Editing a minibinder against GTP cyclohydrolase 1 feedback regulatory protein

The target was a metazoan GTP cyclohydrolase 1 feedback regulatory protein, with this sequence: MPYILISTQIRLETGPTMVGDEYSDPSIMNYLGARKITVLGNNFSEYHVDEPPRLVLDKLDKIGYRVVSMTGVGQTLVWCLHKESSNTL

The starting design was a 94-residue minibinder: SNSSRRERRLARQMKELGREFARAMAERGDEDAKDFLREVIFLLELEARHMRDKRLLIDVAETIIRELRRREGDPEARRLLEEVRRIRERLRSQ

Predicted structure:
Amino acid sequence: MPYILISTQIRLETGPTMVGDEYSDPSIMNYLGARKITVLGNNFSEYHVDEPPRLVLDKLDKIGYRVVSMTGVGQTLVWCLHKESSNTL
Amino acid sequence: SNSSRRERRLARQMKELGREFARAMAERGDEDAKDFLREVIFLLELEARHMRDKRLLIDVAETIIRELRRREGDPEARRLLEEVRRIRERLRSQ
Repeated sequence: MPYILISTQIRLETGPTMVGDEYSDPSIMNYLGARKITVLGNNFSEYHVDEPPRLVLDKLDKIGYRVVSMTGVGQTLVWCLHKESSNTL
Repeated sequence: SNSSRRERRLARQMKELGREFARAMAERGDEDAKDFLREVIFLLELEARHMRDKRLLIDVAETIIRELRRREGDPEARRLLEEVRRIRERLRSQ
């Protein structure tokens, strides 16, 4: 898929970093080593890795993702990444 | 125009966050701001490999440097200053 959001609300040294939801590409989640967590009561799933965001960002950079925005809300940092859809679209 | 609109927006966001976090670190000793500033600096280094208009990233670096120089006597701020200055010089050489 063309866009990925990652975020963290905790100290950036250890993670966890949120890397996906139930609509995320499973092959990318697998590449990141993400574990799936299902949120009770609303049928949403999240993918988390026990790594700091910079390691996640570096992994995504290696497969062609580029950061298109970085925002801070409270003590949360959120990155939006996009992979151009040329022949690897 | 082209990818430069997206690049300009990202650089603006990095500059705004970098200024805010560097100022919070320098003025209040905010440890969370220090960690967030390191993430901005990491992204600056990452984007140095990709962004075509290096001037946008140099501007981000200069903004962070200006804020950190206000507390240059602090060893932590000095280390971050040296790191950002290295990135800026690499960007200038590209």

All structures and binding outcomes described here were computed, and none was measured.

The binder met the target with two helices. On the first, R6, L10, Q13 and L17 followed the target strand from V67 to T71, while F21 touched target L77. On the second, F36, E39, V40 and L43 covered a largely nonpolar surface formed by target L12, V67, M70, L77 and W79. Farther along, binder F42, L46, R49 and H50 faced the target helix bearing R54, L57, D58 and D61. Each new design was made from, and compared with, the best so far, called the incumbent.

Design 1. The edits were L17Y, D32H, D35S and E39L, and predicted binding improved. On the first helix, Y17 kept the leucine's contacts with target M70 and T71 and reached G72, hydrogen bonding to its backbone. On the second, H32 gave up a hydrogen bond to target Q75, and S35 removed a negative charge near target E13. L39 lost the glutamate's salt bridge to target R54 and its contacts with L12 and L77, but stayed against W79. Shedding acids beside an acid and a nonpolar patch may have helped, though no edit could be credited alone. All four were carried forward.

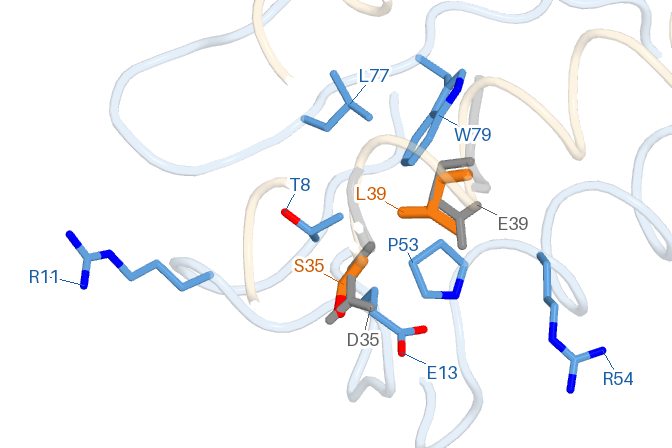
Binder edits E39L and D35S near target E13, R54, L77 and W79, with old side chains gray, new ones orange and target residues blue. Each close-up shows one of several predicted models, with close polar atoms joined by dashes; only those that persist from model to model count as bonds in the text.

Design 2. The F21Y variant showed improved predicted binding. The phenylalanine had rested on target L77, whereas the tyrosine only grazed L77 and G72. Elsewhere, binder R49 gained a salt bridge to target D58. A hydroxyl may suit a partly exposed ring, but the contacts did not clearly explain the gain. This design became the incumbent.

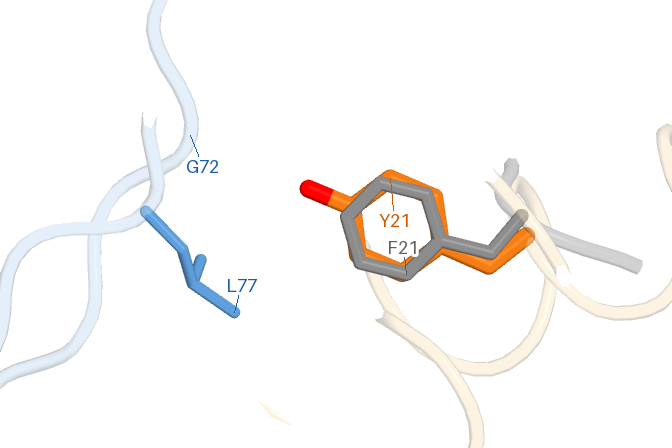
Binder edit F21Y beside target G72 and L77.

Design 3. With L39M, the binder was predicted to bind less readily. In the incumbent, L39 touched target L77 and W79. The longer methionine also reached L12, P53 and R54, while binder M14 lost contact with target M70. Wider reach brought no benefit, perhaps because a flexible side chain costs more to hold in place. Leucine stayed.

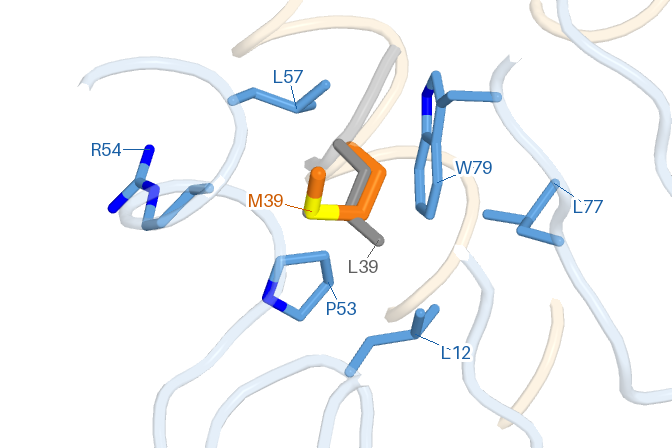
Binder edit L39M among target L12, P53, R54, L77 and W79.

Design 4. Next came F42H, and predicted binding held about level. F42 had lain against R54 and L57 on the target helix. Histidine kept the R54 contact and exchanged L57 for a hydrogen bond to target D58, while binder R49 lost its salt bridge to that aspartate. The gains and losses may have cancelled, and the incumbent was unchanged.

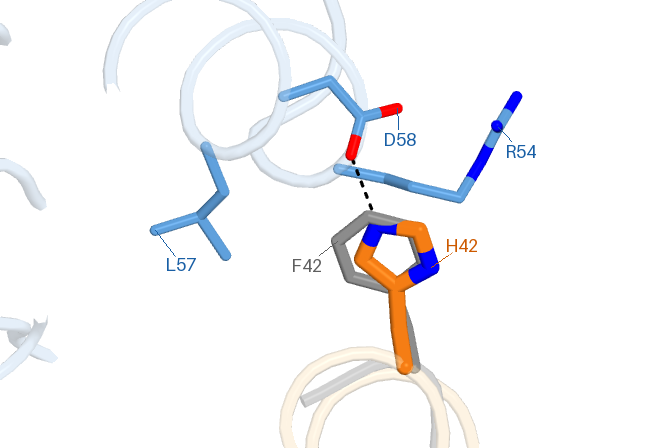
Binder edit F42H facing target R54, L57 and D58.

Design 5. The variant with L10K, S35T, L39T and L46H showed greatly reduced predicted binding. It could not be placed reliably on the target, so only the former contacts offered clues. Binder L10 had touched target V67 and S69, S35 had touched L12, L39 had covered L77 and W79, and L46 had met D61. Replacing three interface leucines with more polar residues plausibly removed too much nonpolar surface. None of the edits was kept.

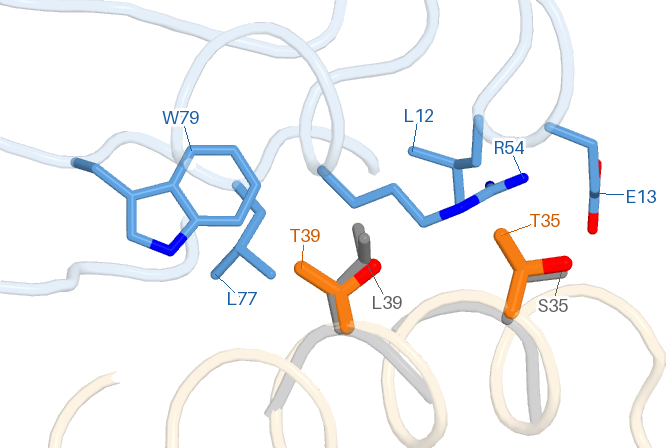
Binder edits L39T and S35T, laid onto the earlier design's pose, near target L12, E13, L77 and W79.

Design 6. Carrying Q13W and S35N, the binder was predicted to bind far less readily, and its position became uncertain. Binder Q13 had lain against target S69 and hydrogen bonded to the backbone of M70, while S35 sat by target L12. A bulky indole might have crowded the strand, although the asparagine could also have contributed. Both were dropped.

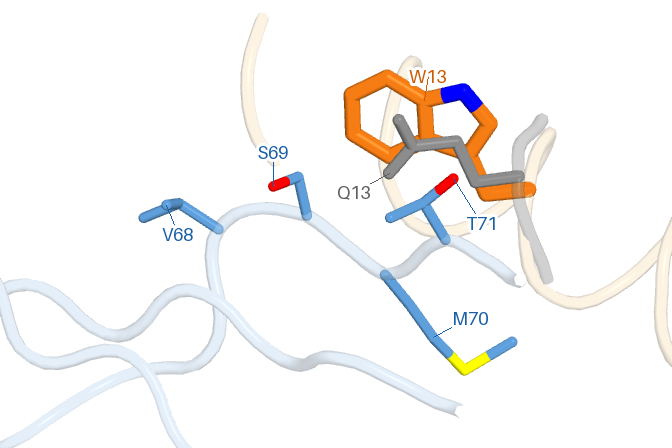
Binder edit Q13W along target V68, S69, M70 and T71.

Design 7. Here the edits were Q13H and H50Y, and predicted binding worsened sharply. No dependable complex emerged. The edits put at risk both the bond from binder Q13 to the target M70 backbone and those from binder H50 to target D61 and R66. The new rings can form hydrogen bonds too, but perhaps not with the required geometry. Their effects could not be separated, and the incumbent stood.

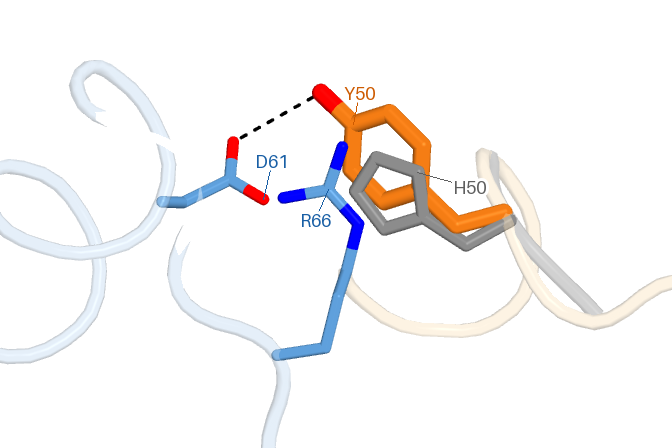
Binder edit H50Y next to target D61 and R66.

Design 8. The Y17L, S35D variant showed reduced predicted binding. Leucine still touched target M70 and T71 but lost the tyrosine's contact and hydrogen bond with G72. D35 touched target L12, as serine had, while returning an acid to the neighborhood of E13. Elsewhere, binder Y21 settled against target L77 and M14 left M70. Either reversion could have accounted for the decline, and neither was retained.

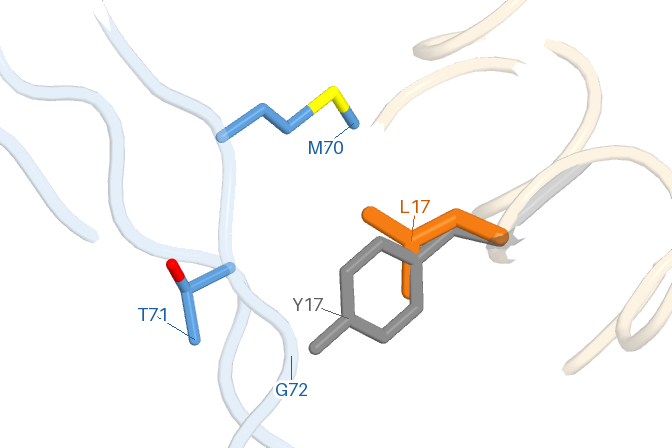
Binder edit Y17L by target M70, T71 and G72.

Design 9. With L46A alone, the binder was predicted to bind far less readily. Leucine had leaned on D61 of the target helix, and with alanine no convincing arrangement was found. That modest contact hardly foretold so large a loss, which suggested that leucine's bulk helped seat one helix against the other. L46 remained.

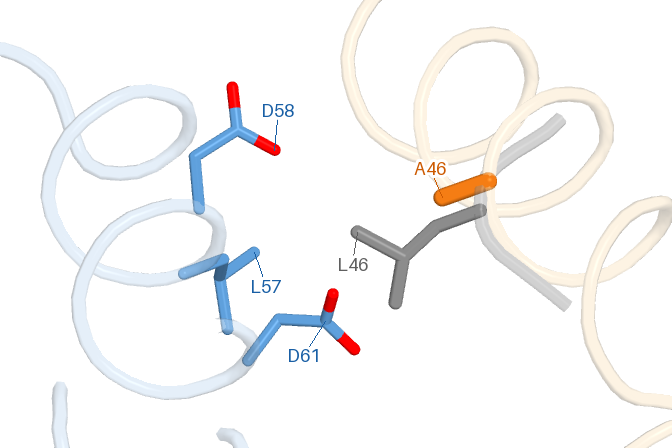
Binder edit L46A opposite target L57, D58 and D61.

Design 10. The edits L10F, S35N, L46K and E47D came together, and predicted binding fell steeply. The binder had no well-defined placement. F10 added bulk where leucine had met target V67 and S69, N35 enlarged the residue beside target L12, and D47 shortened one that had only brushed V67. K46 might have paired with target D61, but any such attraction did not rescue the combination. The set was discarded.

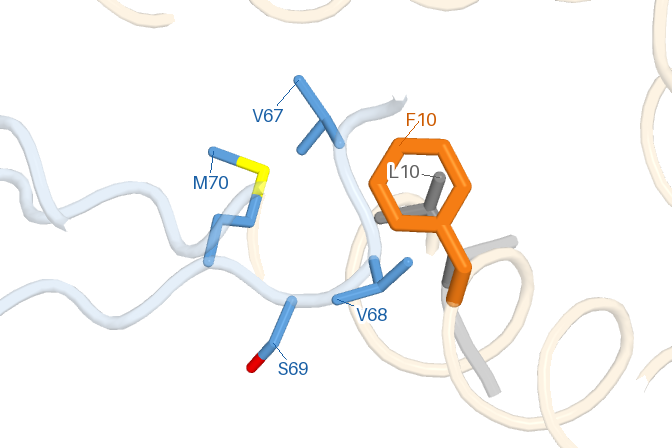
Binder edit L10F over target V67, V68, S69 and M70.

Design 11. The variant with R38F, L43Y, E47M and R49E showed much weaker predicted binding. Its complex was too uncertain to supply new contacts. Binder R38 had formed a salt bridge with target E13, and R49 with D58 and D61. The edits removed both positive charges and put an acid where R49 had faced acids, a likely source of repulsion. Y43 may also have been too large for leucine's place against target V67, which E47 had scarcely reached. The incumbent stayed.

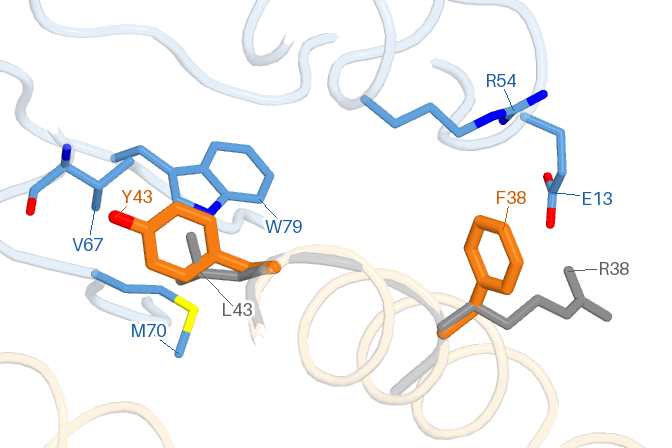
Binder edits L43Y and R38F, laid onto the earlier design's pose, near target E13, V67, M70 and W79.

Design 12. Given only L46H, the binder was predicted to bind far less readily. Histidine might seem a natural partner for target D61, yet no reliable complex replaced the one with leucine. Together with L46A, this suggested a need for aliphatic bulk here, and it showed that this edit alone could have explained design 5. It was not kept.

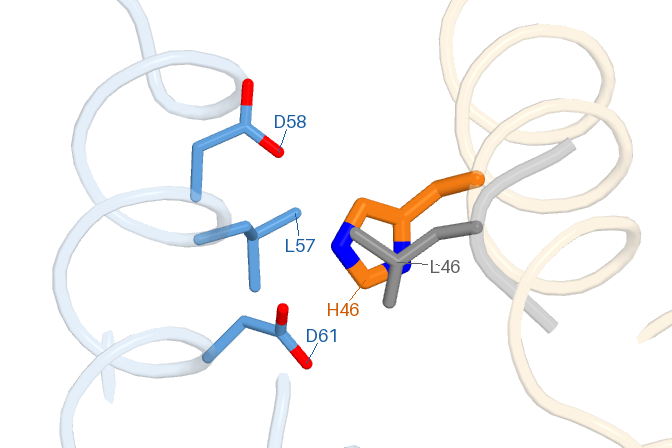
Binder edit L46H facing target L57, D58 and D61.

Design 13. The edits were Q13S and F36Q, and predicted binding improved. Serine gave up contact with target S69 but preserved the hydrogen bond to the M70 backbone. F36 had covered target L12, Q75, T76 and L77, whereas glutamine kept L12 and bonded to the backbone of Q75. Binder H32 now also touched L12 and bonded to that backbone, and Y21 rested on target L77. Satisfying exposed backbone groups may have outweighed the lost aromatic surface. The pair shared the credit and entered the incumbent.

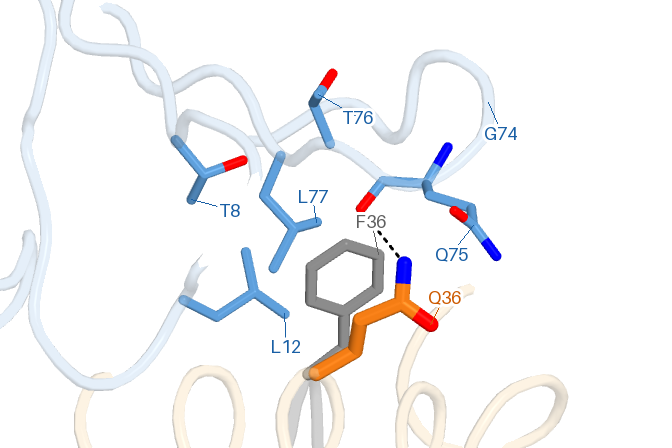
Binder edit F36Q among target L12, Q75, T76 and L77.

Design 14. The Y17N variant showed greatly reduced predicted binding. Asparagine touched target M70 and bonded to its backbone, but no longer reached T71 or G72. Binder S35 also lost contact with target E13, and Q36 lost its bond to Q75. As with leucine in design 8, the shorter side chain apparently could not replace tyrosine's span along the strand. Y17 stayed.

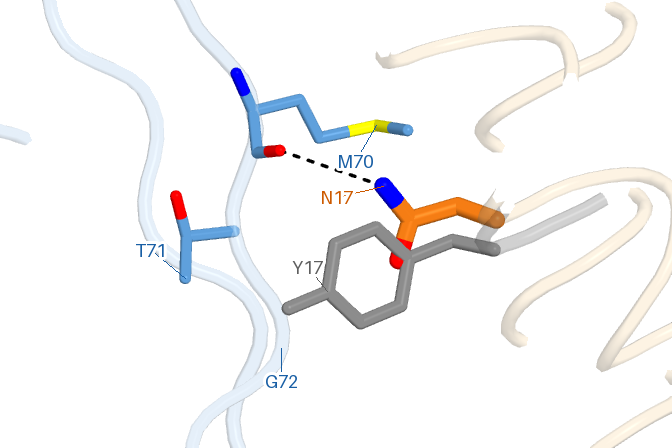
Binder edit Y17N beside target M70, T71 and G72.

Design 15. With M14F, the binder was predicted to bind far less readily. Both side chains touched target M70, so the differences lay elsewhere. Binder Q36 gained contact with target L77, L43 gained W79, and L39 moved from L77 to R54. Binder R6 lost a salt bridge to target E84, and S35 left E13. The rigid ring may have shifted the helices, though the contacts did not account for the size of the loss. Methionine was retained.

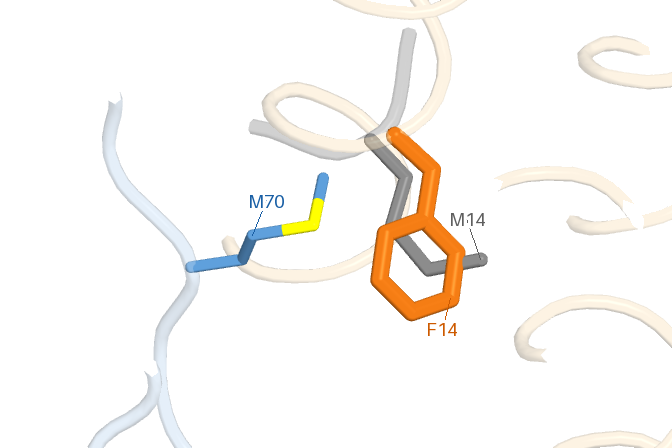
Binder edit M14F against target M70.

Design 16. The edit was S35P, and predicted binding worsened. In the incumbent, serine touched target L12 and E13 and hydrogen bonded to E13. Proline kept only the E13 contact. Nearby, binder H32 left target L12 and traded its bond to the Q75 backbone for another to the same residue. Proline lacks a hydroxyl and can distort a helix, and either could have mattered. Serine stayed.

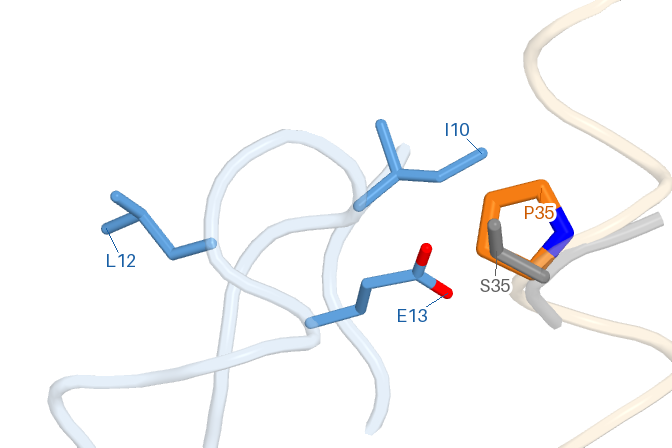
Binder edit S35P near target I10, L12 and E13.

Design 17. The F42H variant, now made in the presence of S13 and Q36, showed improved predicted binding. As in design 4, histidine kept target R54, left L57 and bonded to D58, which binder R49 released. This time binder L46 picked up target L57 and L39 gained R54, although R6 lost its salt bridge to target E84. The neighboring leucines may have made up for the missing phenyl ring, illustrating how an edit's value can depend on its background. H42 was kept.

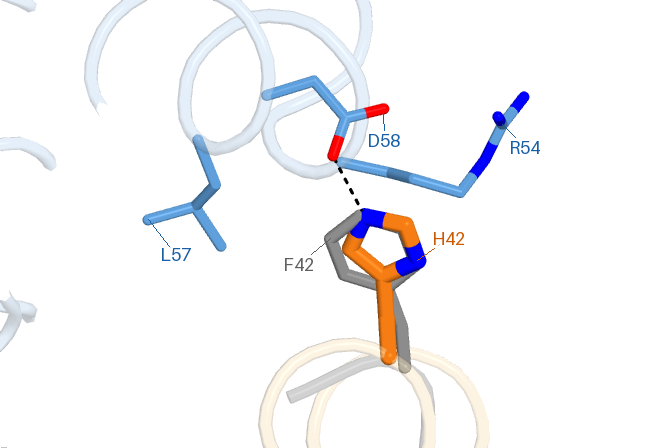
Binder edit F42H alongside target R54, L57 and D58.

Design 17 was the best overall, carrying Q13S, L17Y, F21Y, D32H, D35S, F36Q, E39L and F42H. It was predicted to bind far better than the start, through a confidently modelled interface.

Its sequence was: SNSSRRERRLARSMKEYGREYARAMAERGDEHAKSQLRLVIHLLELEARHMRDKRLLIDVAETIIRELRRREGDPEARRLLEEVRRIRERLRSQ

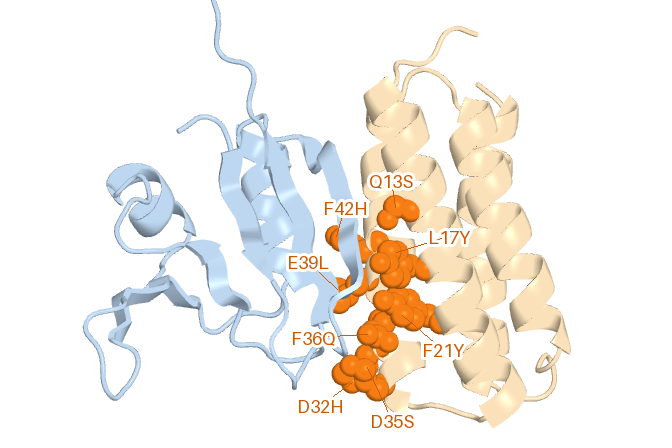
The final complex, with the target pale blue, the binder pale orange and side chains that differ from the start shown as orange spheres.

For this target, the predictions favored a nonpolar center bordered by well-placed hydrogen bonds. In the center, they preferred binder M14 against target M70, L39 against L77 and W79, and L46 against L57 and D61. Binder L10, V40 and L43 completed the cover over target V67 and M70, though none was tested alone.

At the edges, they favored tyrosines at binder 17 and 21, the first reaching the target G72 backbone. Binder S13 bonded to the target M70 backbone, H32 and Q36 to the Q75 backbone, and S35 to E13, although these residues all arrived in combinations. Target acids were further met by binder R38 at E13, H42 at D58, and R49 and H50 at D61.

The predictions argued against a small or polar residue at binder 46, shortening Y17, phenylalanine at 14, methionine at 39 and proline at 35. Less certainly, they disfavored rings at binder 13 and acids at 35 or 49, where the target already carried negative charge.